# Designing a minibinder against a fungal CENP-V/GFA domain

The target is a CENP-V/GFA domain-containing protein from the leotiomyceta fungi, and the sequence used may cover just one domain of it.

Target sequence: MKTSLCHCRPCRKISGGTASLNLTVPDKNFVLKTGELKKVRTTHVDEGFDFSIAFCPDCGSPIYGQPHPNPGDPELGIVVIQVGTLDNMGPLKATPTVEINVKHRLPWVGKVESAHQKRTYVD

The site combines several strands with neighboring loops. It offers nonpolar side chains such as Phe49, Pro67, Leu76, Ile78 and Val122, alongside charged ones such as Lys2, Glu47, Asp73 and Lys118. The binder has 65 residues, with three helices.

Starting binder: NNEMSWEEAKKYMKEYIEAVAKKHGVDINELYKLAEEFIKKNKPIDPADALFQFYILLKRIVRSQ

This is the structural model for those sequences.
């Protein structure tokens, strides 16, 4: 499984840290094992798309984000999992293959040298 | 298996391209060309992650019309 490290401002808020380690999966393959997650909907401050954050109401941990398409567009078909919340340590131990939104990387945070570097989501 | 293949990602990209071209009157052939170039550049990363990034690219193109 390949993960991404995202430095965007919403990801810093979600993780409460310098970046978010993300695993993106098809939403149809994501099976919620409990009915305990709560969702909030917000807007990405830089990109303007809406997304929902699903979190555990008992501990407050953000579990995944789900981006929403613009009205009239097809469903996006993916969810973005916070890797640090997975029981399986494999994705957490793997070096991310890409860093995205690196224009927001804090000056004291080192880059992952083997990862592809993307200034925004695209470039 | 809960991973997306590039073949599955291409199917989603086709749907996005067709919807954007119809809705906004953008040249569908240019969008297919853009998708081919995007896939080539992004082969090293996860297809599901790249798919979302491609959707963001399409949104930017529409805004520049």
């Amino acid at each position: 499984m390949k993960t991404s490290l995202c430095h965007c401002r919403p990801c810093r808020k979600i993780s409460g840290g310098t970046a978010s380690l993300n695993l993106t999966v098809p939403d149809k393959n994501f099976v919620l094992k409990t009915g305990e997650l709560k969702k909030v909907r917000t807007t990405h401050v830089d990109e303007g798309f809406d997304f929902s954050i699903a979190f555990c109401p008992d501990c407050g941990s953000p579990i995944y984000g789900q981006p929403h398409p613009n009205p009239g567009d097809p469903e996006l078909g993916i969810v973005v999992i916070q890797v640090g919340t997975l029981d399986n340590m494999g994705p957490l131990k793997a070096t991310p293959t890409v860093e995205i939104n690196v224009k927001h990387r804090l000056p004291w945070v080192g880059k992952v040298e083997s990862a592809h570097q993307k200034r925004t989501y695209v470039d | 298996n809960n991973e997306m293949s590039w073949e599955e990602a291409k199917k989603y990209m086709k749907e996005y391209i067709e919807a954007v071209a119809k809705k906004h009157g953008v040249d569908i052939n240019e969008l297919y060309k853009l998708a081919e170039e995007f896939i080539k550049k992004n082969k090293p990363i996860d297809p599901a992650d790249a798919l979302f990034q491609f959707y963001i690219l399409l949104k930017r193109i529409v805004r520049s019309q």

All structures and binding changes here come from a computational model that judges predicted interfaces, and none is measured. Each trial applies its swaps to the parent sequence, meaning the best design so far. Swaps always refer to binder residues.

## Trial 1: p.Asn42Tyr/p.Tyr55Val

This pair is strongly disfavored by the calculation and is dropped. In the parent, Asn42 in helix 2 hydrogen-bonds to target Lys118, while Tyr55 in helix 3 lies against target Pro69 and Leu76 and bonds to Asn70 and Asp73. Valine may be too short to reach that loop, but the variant cannot be placed reliably, so its contacts are unknown.

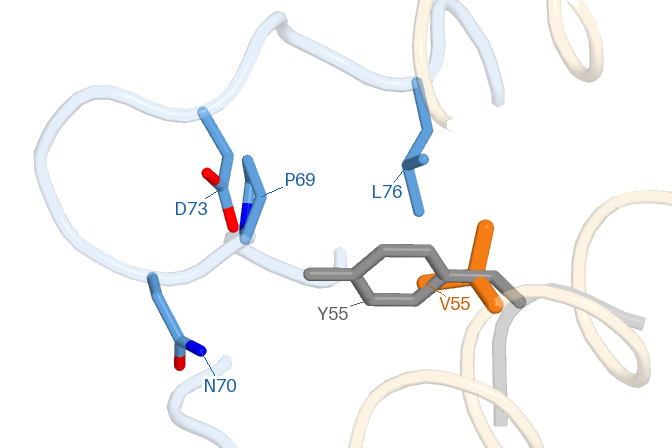
The p.Tyr55Val swap near target Pro69, Asn70, Asp73 and Leu76, with the old side chain gray, the new one orange and target residues blue. In every panel, a dashed line is a polar contact in that particular model; the discussion ignores those that don't recur across predictions.

## Trial 2: p.Glu8Asp/p.Asn42Leu/p.Phe52Asp

Predicted affinity is much lower, and the parent stays. Again no trustworthy complex emerges. Binder Glu8 only grazes target Lys28, and leucine at 42 cannot keep the side-chain bond to target Lys118. Binder Phe52 normally nestles among target Phe49, Pro67, Leu76, Ile78 and Tyr121. Burying a charge there is a likely cost, though the swaps are not separated.

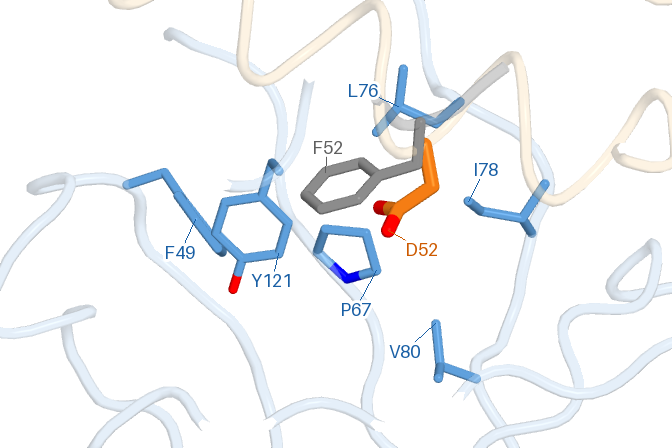
The p.Phe52Asp swap among target Phe49, Pro67, Leu76, Ile78 and Tyr121.

## Trial 3: p.Asp49Tyr/p.Arg60Tyr

The variant is expected to be a weaker binder and is set aside. In helix 3, Tyr49 replaces a hydrogen bond to target Ser4 with one to Asn22 and spreads over Thr24, Val80 and Ile100. Binder Tyr60 still bonds to target Glu47, but cannot form arginine's salt bridge. Binder contacts with target Leu76 also recede, so the added surface apparently fails to cover the losses.

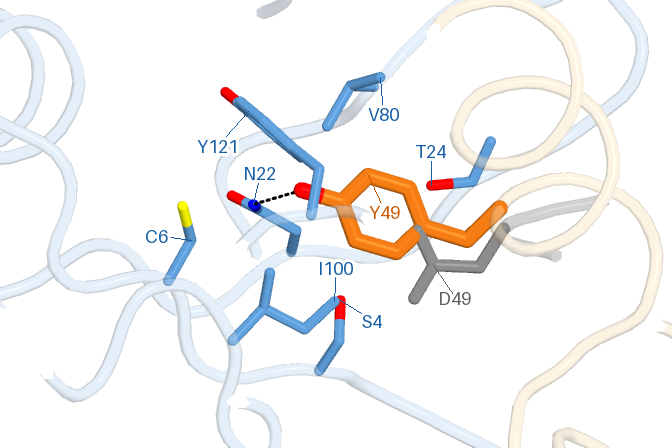
The p.Asp49Tyr swap near target Ser4, Asn22, Thr24, Val80 and Ile100.

## Trial 4: p.Tyr12Lys/p.Lys59Met

Predicted affinity is essentially unchanged, and the parent is retained. In helix 1, Tyr12 rests on target Gly77, whereas Lys12 reaches Leu76 and bonds to the Glu75 backbone. In helix 3, Met59 gives up lysine's bond to target Asn70 and merely brushes the loop. The gains and losses may cancel.

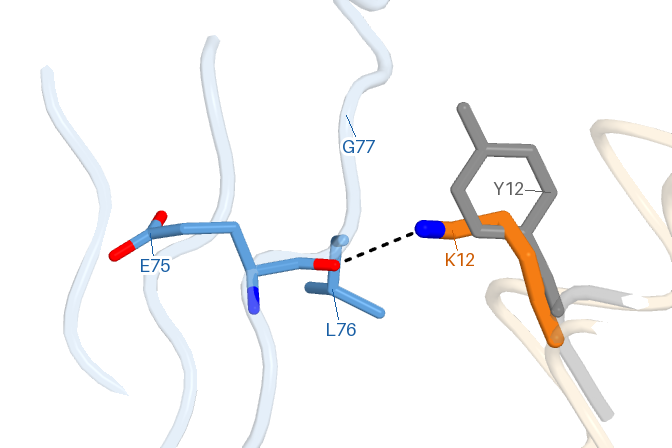
The p.Tyr12Lys swap beside target Glu75, Leu76 and Gly77.

## Trial 5: p.Glu3Phe/p.Ala19Ser/p.Tyr55Met

The calculation favors this combination, which becomes the parent sequence. Near the binder's N terminus, Phe3 extends glutamate's contact with target Met1 to Leu23 and Val25. Ser19 in helix 1 adds a hydrogen bond to target Asp73. Binder Met55 loses tyrosine's hydrogen bonds but keeps target Pro69 and Leu76 and gains Phe49. A flexible nonpolar chain plausibly suits that surface, although all three swaps share the credit.

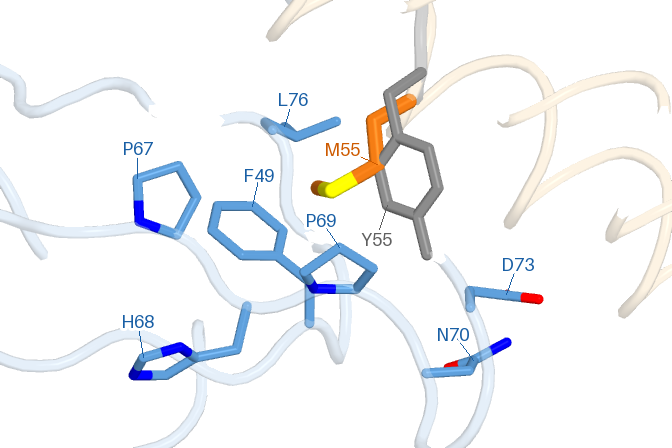
The p.Tyr55Met swap among target Phe49, Pro69, Asn70, Asp73 and Leu76.

## Trial 6: p.Tyr16His/p.Ile56Gln

This design is expected to be a far weaker binder and is discarded. In helix 1, His16 shifts from tyrosine's partners, target Pro69 and Asp73, to Pro74 and Leu76. In helix 3, Ile56 spans target Glu47, Phe49, Tyr121 and Val122, but Gln56 retains only Tyr121. A polar amide probably fits this largely nonpolar patch poorly.

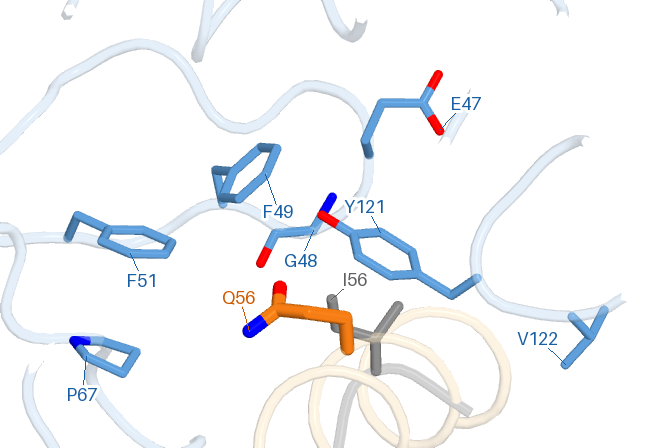
The p.Ile56Gln swap near target Glu47, Phe49, Tyr121 and Val122.

## Trial 7: p.Glu8Tyr/p.Ile45Val

Predicted affinity falls sharply, so neither swap is kept. Tyr8 in helix 1 makes new contact with target Pro26 and the Gly77 backbone. Val45, in the loop before helix 3, keeps target Val98 and adds His116. These local gains do not explain the drop. It may reflect changes elsewhere, since binder Ser19 and Asn42 lose their bonds to target Asp73 and Lys118.

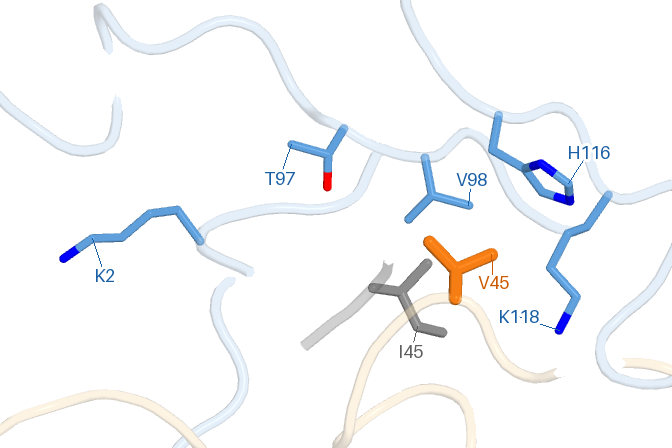
The p.Ile45Val swap near target Val98, His116 and Lys118.

## Trial 8: p.Ser19Gly/p.Arg60His

The pair is disfavored by the calculation, leaving the parent in place. Binder Gly19 has no hydroxyl to offer target Asp73, and glycine tends to destabilize helices. Binder His60 hydrogen-bonds to target Glu47, but the salt bridge disappears, as expected for a mostly uncharged side chain. Either loss could matter.

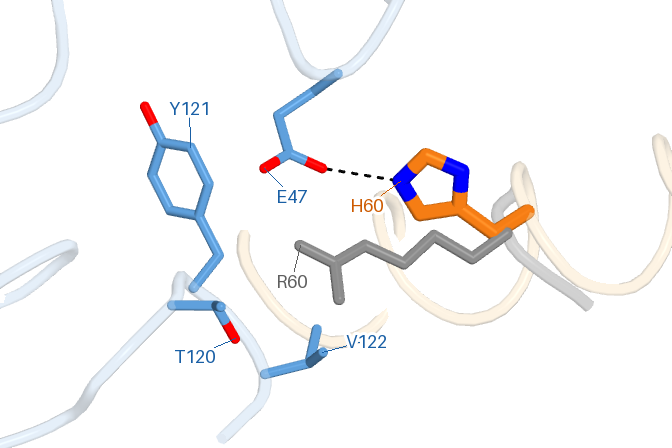
The p.Arg60His swap beside target Glu47 and Val122.

## Trial 9: p.Leu51Ile/p.Leu57Tyr

A much weaker binder is predicted, and the swaps are dropped. Both sit in helix 3 and keep their partners, target Leu76 for position 51 and Val122 for 57, so the direct contacts explain little. Binder Asn42 and Pro44 lose their bonds to target Lys118 and Lys2, suggesting that the new shapes alter how the binder sits.

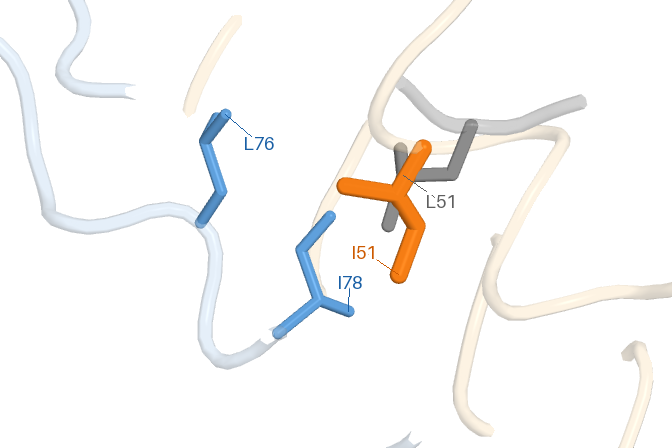
The p.Leu51Ile swap next to target Leu76 and Ile78.

## Trial 10: p.Lys43Val/p.Arg63Tyr

The calculation has no clear preference, so the parent stands. Binder loop position 43 hardly meets target Lys2 with either side chain. At the end of helix 3, Tyr63 exchanges arginine's bond to the target Glu47 backbone for contact with Asn70 and a bond to Asp73, apparently an even trade.

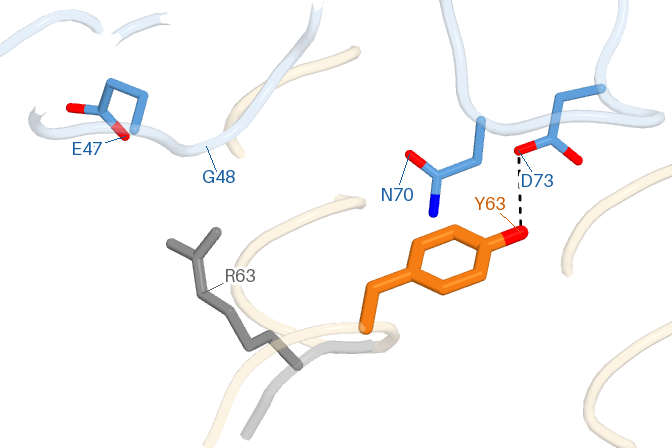
The p.Arg63Tyr swap near target Glu47, Asn70 and Asp73.

## Trial 11: p.Met55Asn/p.Arg60Asn

Predicted affinity is lower, and this pair goes no further. Binder Asn55 bonds to the target His68 backbone but abandons Phe49 and Pro69. Binder Asn60 bonds to the target Gly48 backbone but forfeits the Glu47 salt bridge. Binder Phe52 also loses target Phe49 and Pro67. The new hydrogen bonds seem a poor substitute for nonpolar coverage and charge pairing.

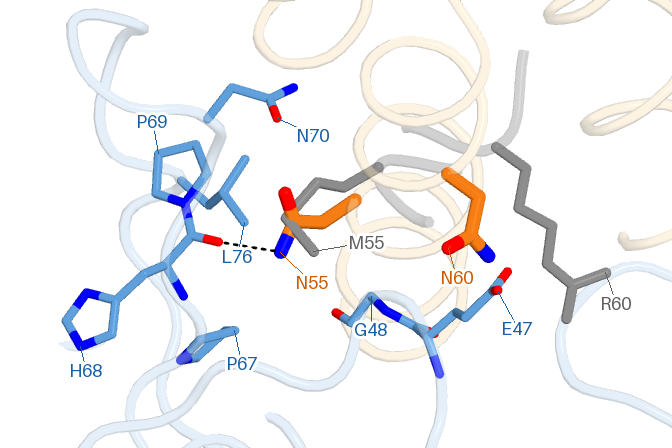
The p.Met55Asn/p.Arg60Asn swaps near target Glu47, Gly48, His68, Pro69 and Leu76.

## Trial 12: p.Asn1His/p.Ile45Val

This variant is expected to bind more weakly and is not kept. Binder His1 touches target Met1, where asparagine only skims Asn29. Binder Val45 leaves target Val98 for Lys2, and its neighbor Pro44 loses target Lys2 and His116. Both trials containing Val45 fare badly, hinting that the shorter side chain seats this loop less well.

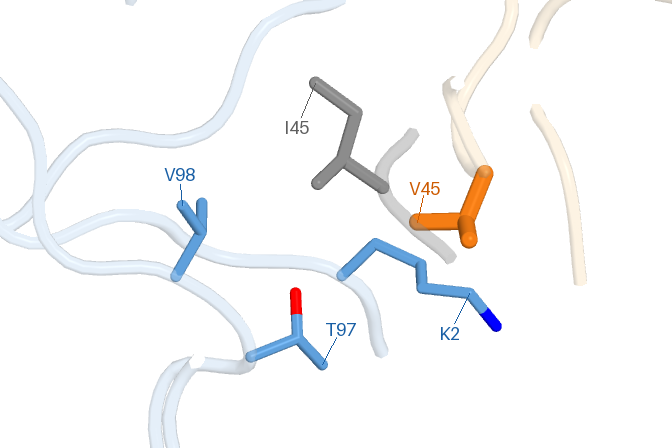
The p.Ile45Val swap near target Lys2, Thr97 and Val98.

## Trial 13: p.Pro44Glu/p.Lys59Met

Predicted affinity is higher, and both swaps carry forward. Binder Glu44 preserves proline's backbone bond to target Lys2 and its contact with His116. Binder Met59 loses the hydrogen bond to target Asn70 but lies across Phe49, Pro69 and Asn70. Met59 brings no net gain in trial 4, so the benefit may depend on the nearby Met55 or come from Glu44.

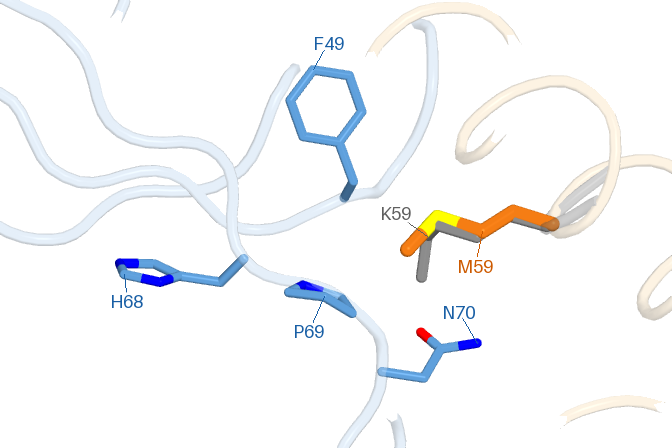
The p.Lys59Met swap beside target Phe49, Pro69 and Asn70.

## Trial 14: p.Phe3Met/p.Met4Phe/p.Phe38Asn

The calculation heavily disfavors this set, and the parent is kept. Binder Met3 holds target Met1 but lets go of Leu23 and Val25, while Phe4 simply inherits methionine's contact with target Pro26. In helix 2, Asn38 loses phenylalanine's contact with target Val122. Nonpolar coverage thus shrinks in separate places, which may explain the size of the drop.

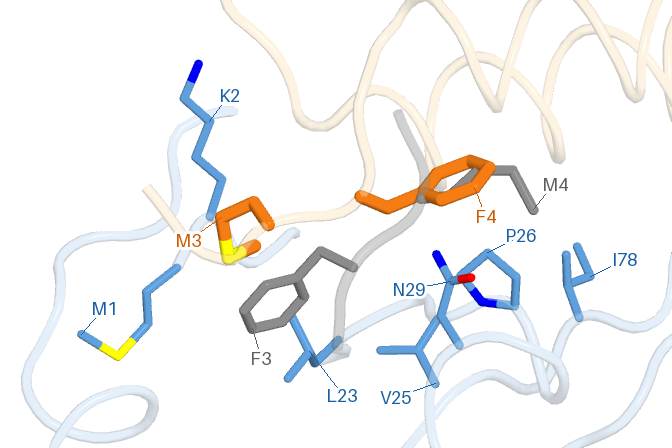
The p.Phe3Met/p.Met4Phe swaps near target Met1, Leu23, Val25 and Pro26.

## Trial 15: p.Tyr16Leu/p.Ile45Leu

This design is expected to be a stronger binder and becomes the parent sequence. Binder Leu16 meets target Asp73 and Pro74 just as tyrosine does, and Leu45 keeps target Val98 while releasing Lys118. Binder Asn2 gains a bond to the target Lys2 backbone, but other contacts fade. The contacts offer no clear cause, though leucine's good fit in a helix may help at 16.

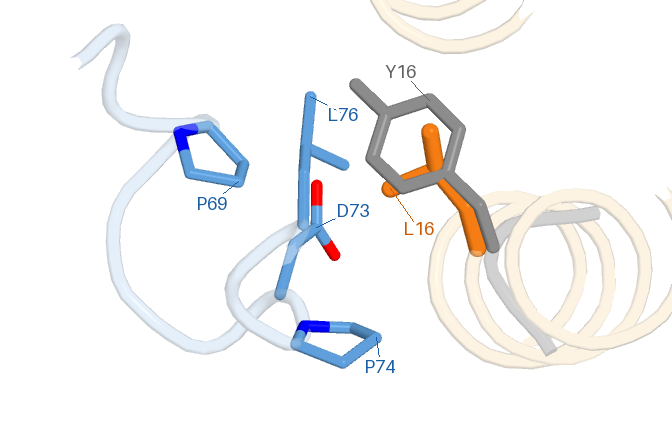
The p.Tyr16Leu swap near target Asp73, Pro74 and Leu76.

## Trial 16: p.Phe38Ile/p.Phe52Tyr

Predicted affinity decreases, so the parent remains. Binder Ile38 has no stable contact with the target, and binder Ile56 and Leu57 also slip off target Val122. Binder Tyr52 keeps most of phenylalanine's pocket but loses target Tyr121. Its hydroxyl finds no bonding partner on the target, a possible penalty in nonpolar surroundings.

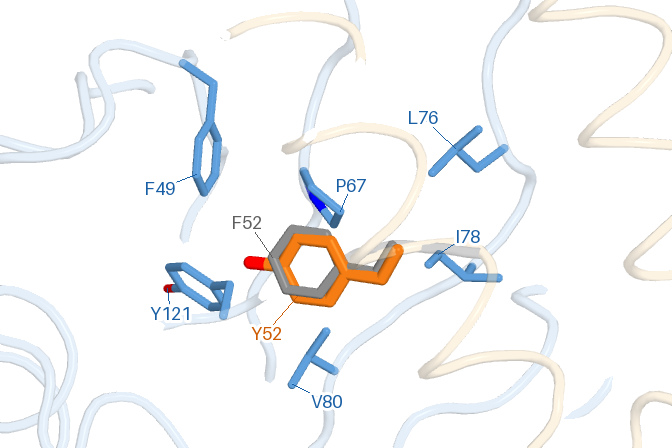
The p.Phe52Tyr swap among target Phe49, Pro67, Ile78, Val80 and Tyr121.

## Trial 17: p.Phe3Leu/p.Leu16Lys

The variant is strongly disfavored by the calculation and is discarded. Binder Leu3 keeps target Val25, Pro26 and Asn29 but misses Met1, and binder Asn2 detaches from target Lys2. Binder Lys16 trades leucine's close fit against target Asp73 and Pro74 for a bond to the Pro74 backbone, without forming a salt bridge. Both positions plausibly lose nonpolar contact.

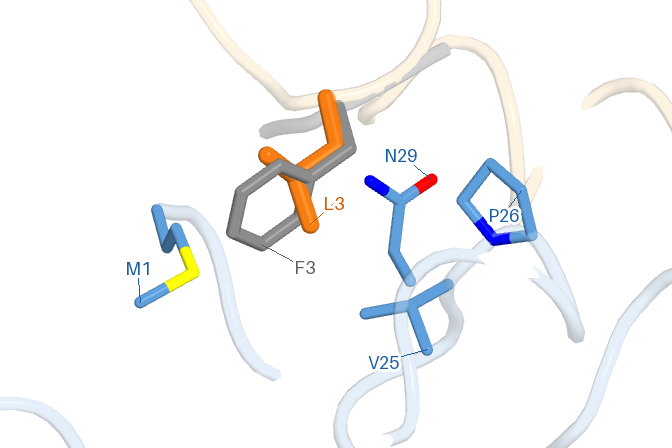
The p.Phe3Leu swap near target Met1, Val25, Pro26 and Asn29.

## Trial 18: p.Tyr12Lys/p.Ile39Val/p.Asp46Asn

Predicted affinity stays about level, and the swaps are not adopted. Binder Lys12 touches target Leu76 as tyrosine does, and position 39 in helix 2 remains off the interface. In the binder loop, Asn46 replaces aspartate's contact with target Lys2 by backbone-directed bonds at Lys2 and Thr24. Together with trial 4, this suggests that position 12 is tolerant.

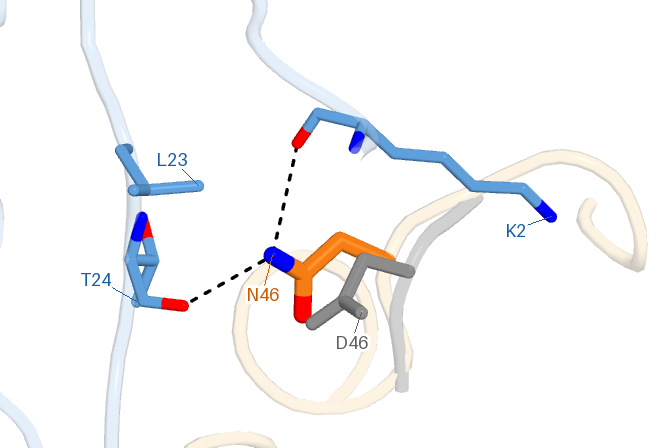
The p.Asp46Asn swap beside target Lys2, Leu23 and Thr24.

## Trial 19: p.Asp46Met/p.Ile56Trp

A far weaker binder is expected, and the parent is retained. Binder Met46 still touches target Lys2 but removes a negative charge beside it. Binder Trp56 keeps isoleucine's partners and adds a bond to target Glu47, so its contacts do not explain the loss. The bulky ring may displace the binder, whose Asn2 and Phe3 lose target Lys2 and Pro26.

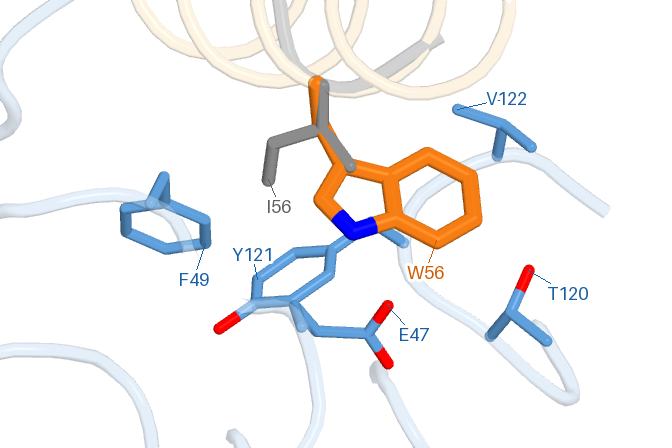
The p.Ile56Trp swap among target Glu47, Phe49, Tyr121 and Val122.

## The resulting design

The best design comes from trial 15 and carries p.Glu3Phe/p.Tyr16Leu/p.Ala19Ser/p.Pro44Glu/p.Ile45Leu/p.Tyr55Met/p.Lys59Met. Its predicted affinity is far higher than that of the starting binder, and its interface is modelled with confidence.

Final binder: NNFMSWEEAKKYMKELIESVAKKHGVDINELYKLAEEFIKKNKELDPADALFQFMILLMRIVRSQ

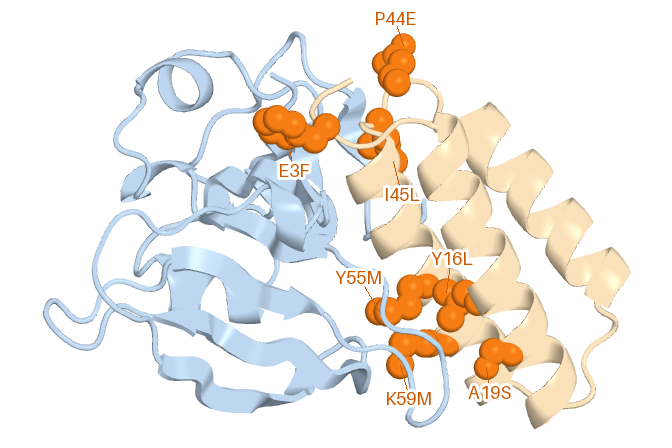
The whole final complex, with the target pale blue, the binder pale orange and side chains that differ from the start as orange spheres.

## What this target wants from a binder

The predictions favor a nonpolar face on helix 3. Binder Phe52 occupies the pocket formed by target Phe49, Pro67, Ile78, Val80 and Tyr121. Binder Met55, Ile56 and Met59 surround target Phe49, while Leu51 covers target Leu76, and Leu57 and Phe38 cover target Val122. Further out, the calculation prefers phenylalanine at binder position 3, against target Met1, Val25 and Pro26, and leucines at 16 and 45, against target Pro74 and Val98.

Polar residues serve the rim. The favored design pairs binder Arg60 with target Glu47, Ser19 and Lys23 with target Asp73, and Asn42 and Gln53 with target Lys118. Binder positions 12, 39, 43 and 63 appear to tolerate the replacements tried.

The predictions argue against polar or short side chains at binder positions 52, 55 and 56, added bulk at 56 or 57, valine at 45, histidine or lysine at 16, and replacing Phe3, Phe38 or Arg60. Because every trial combines swaps, these preferences are inferences, best supported where several variants at one position agree.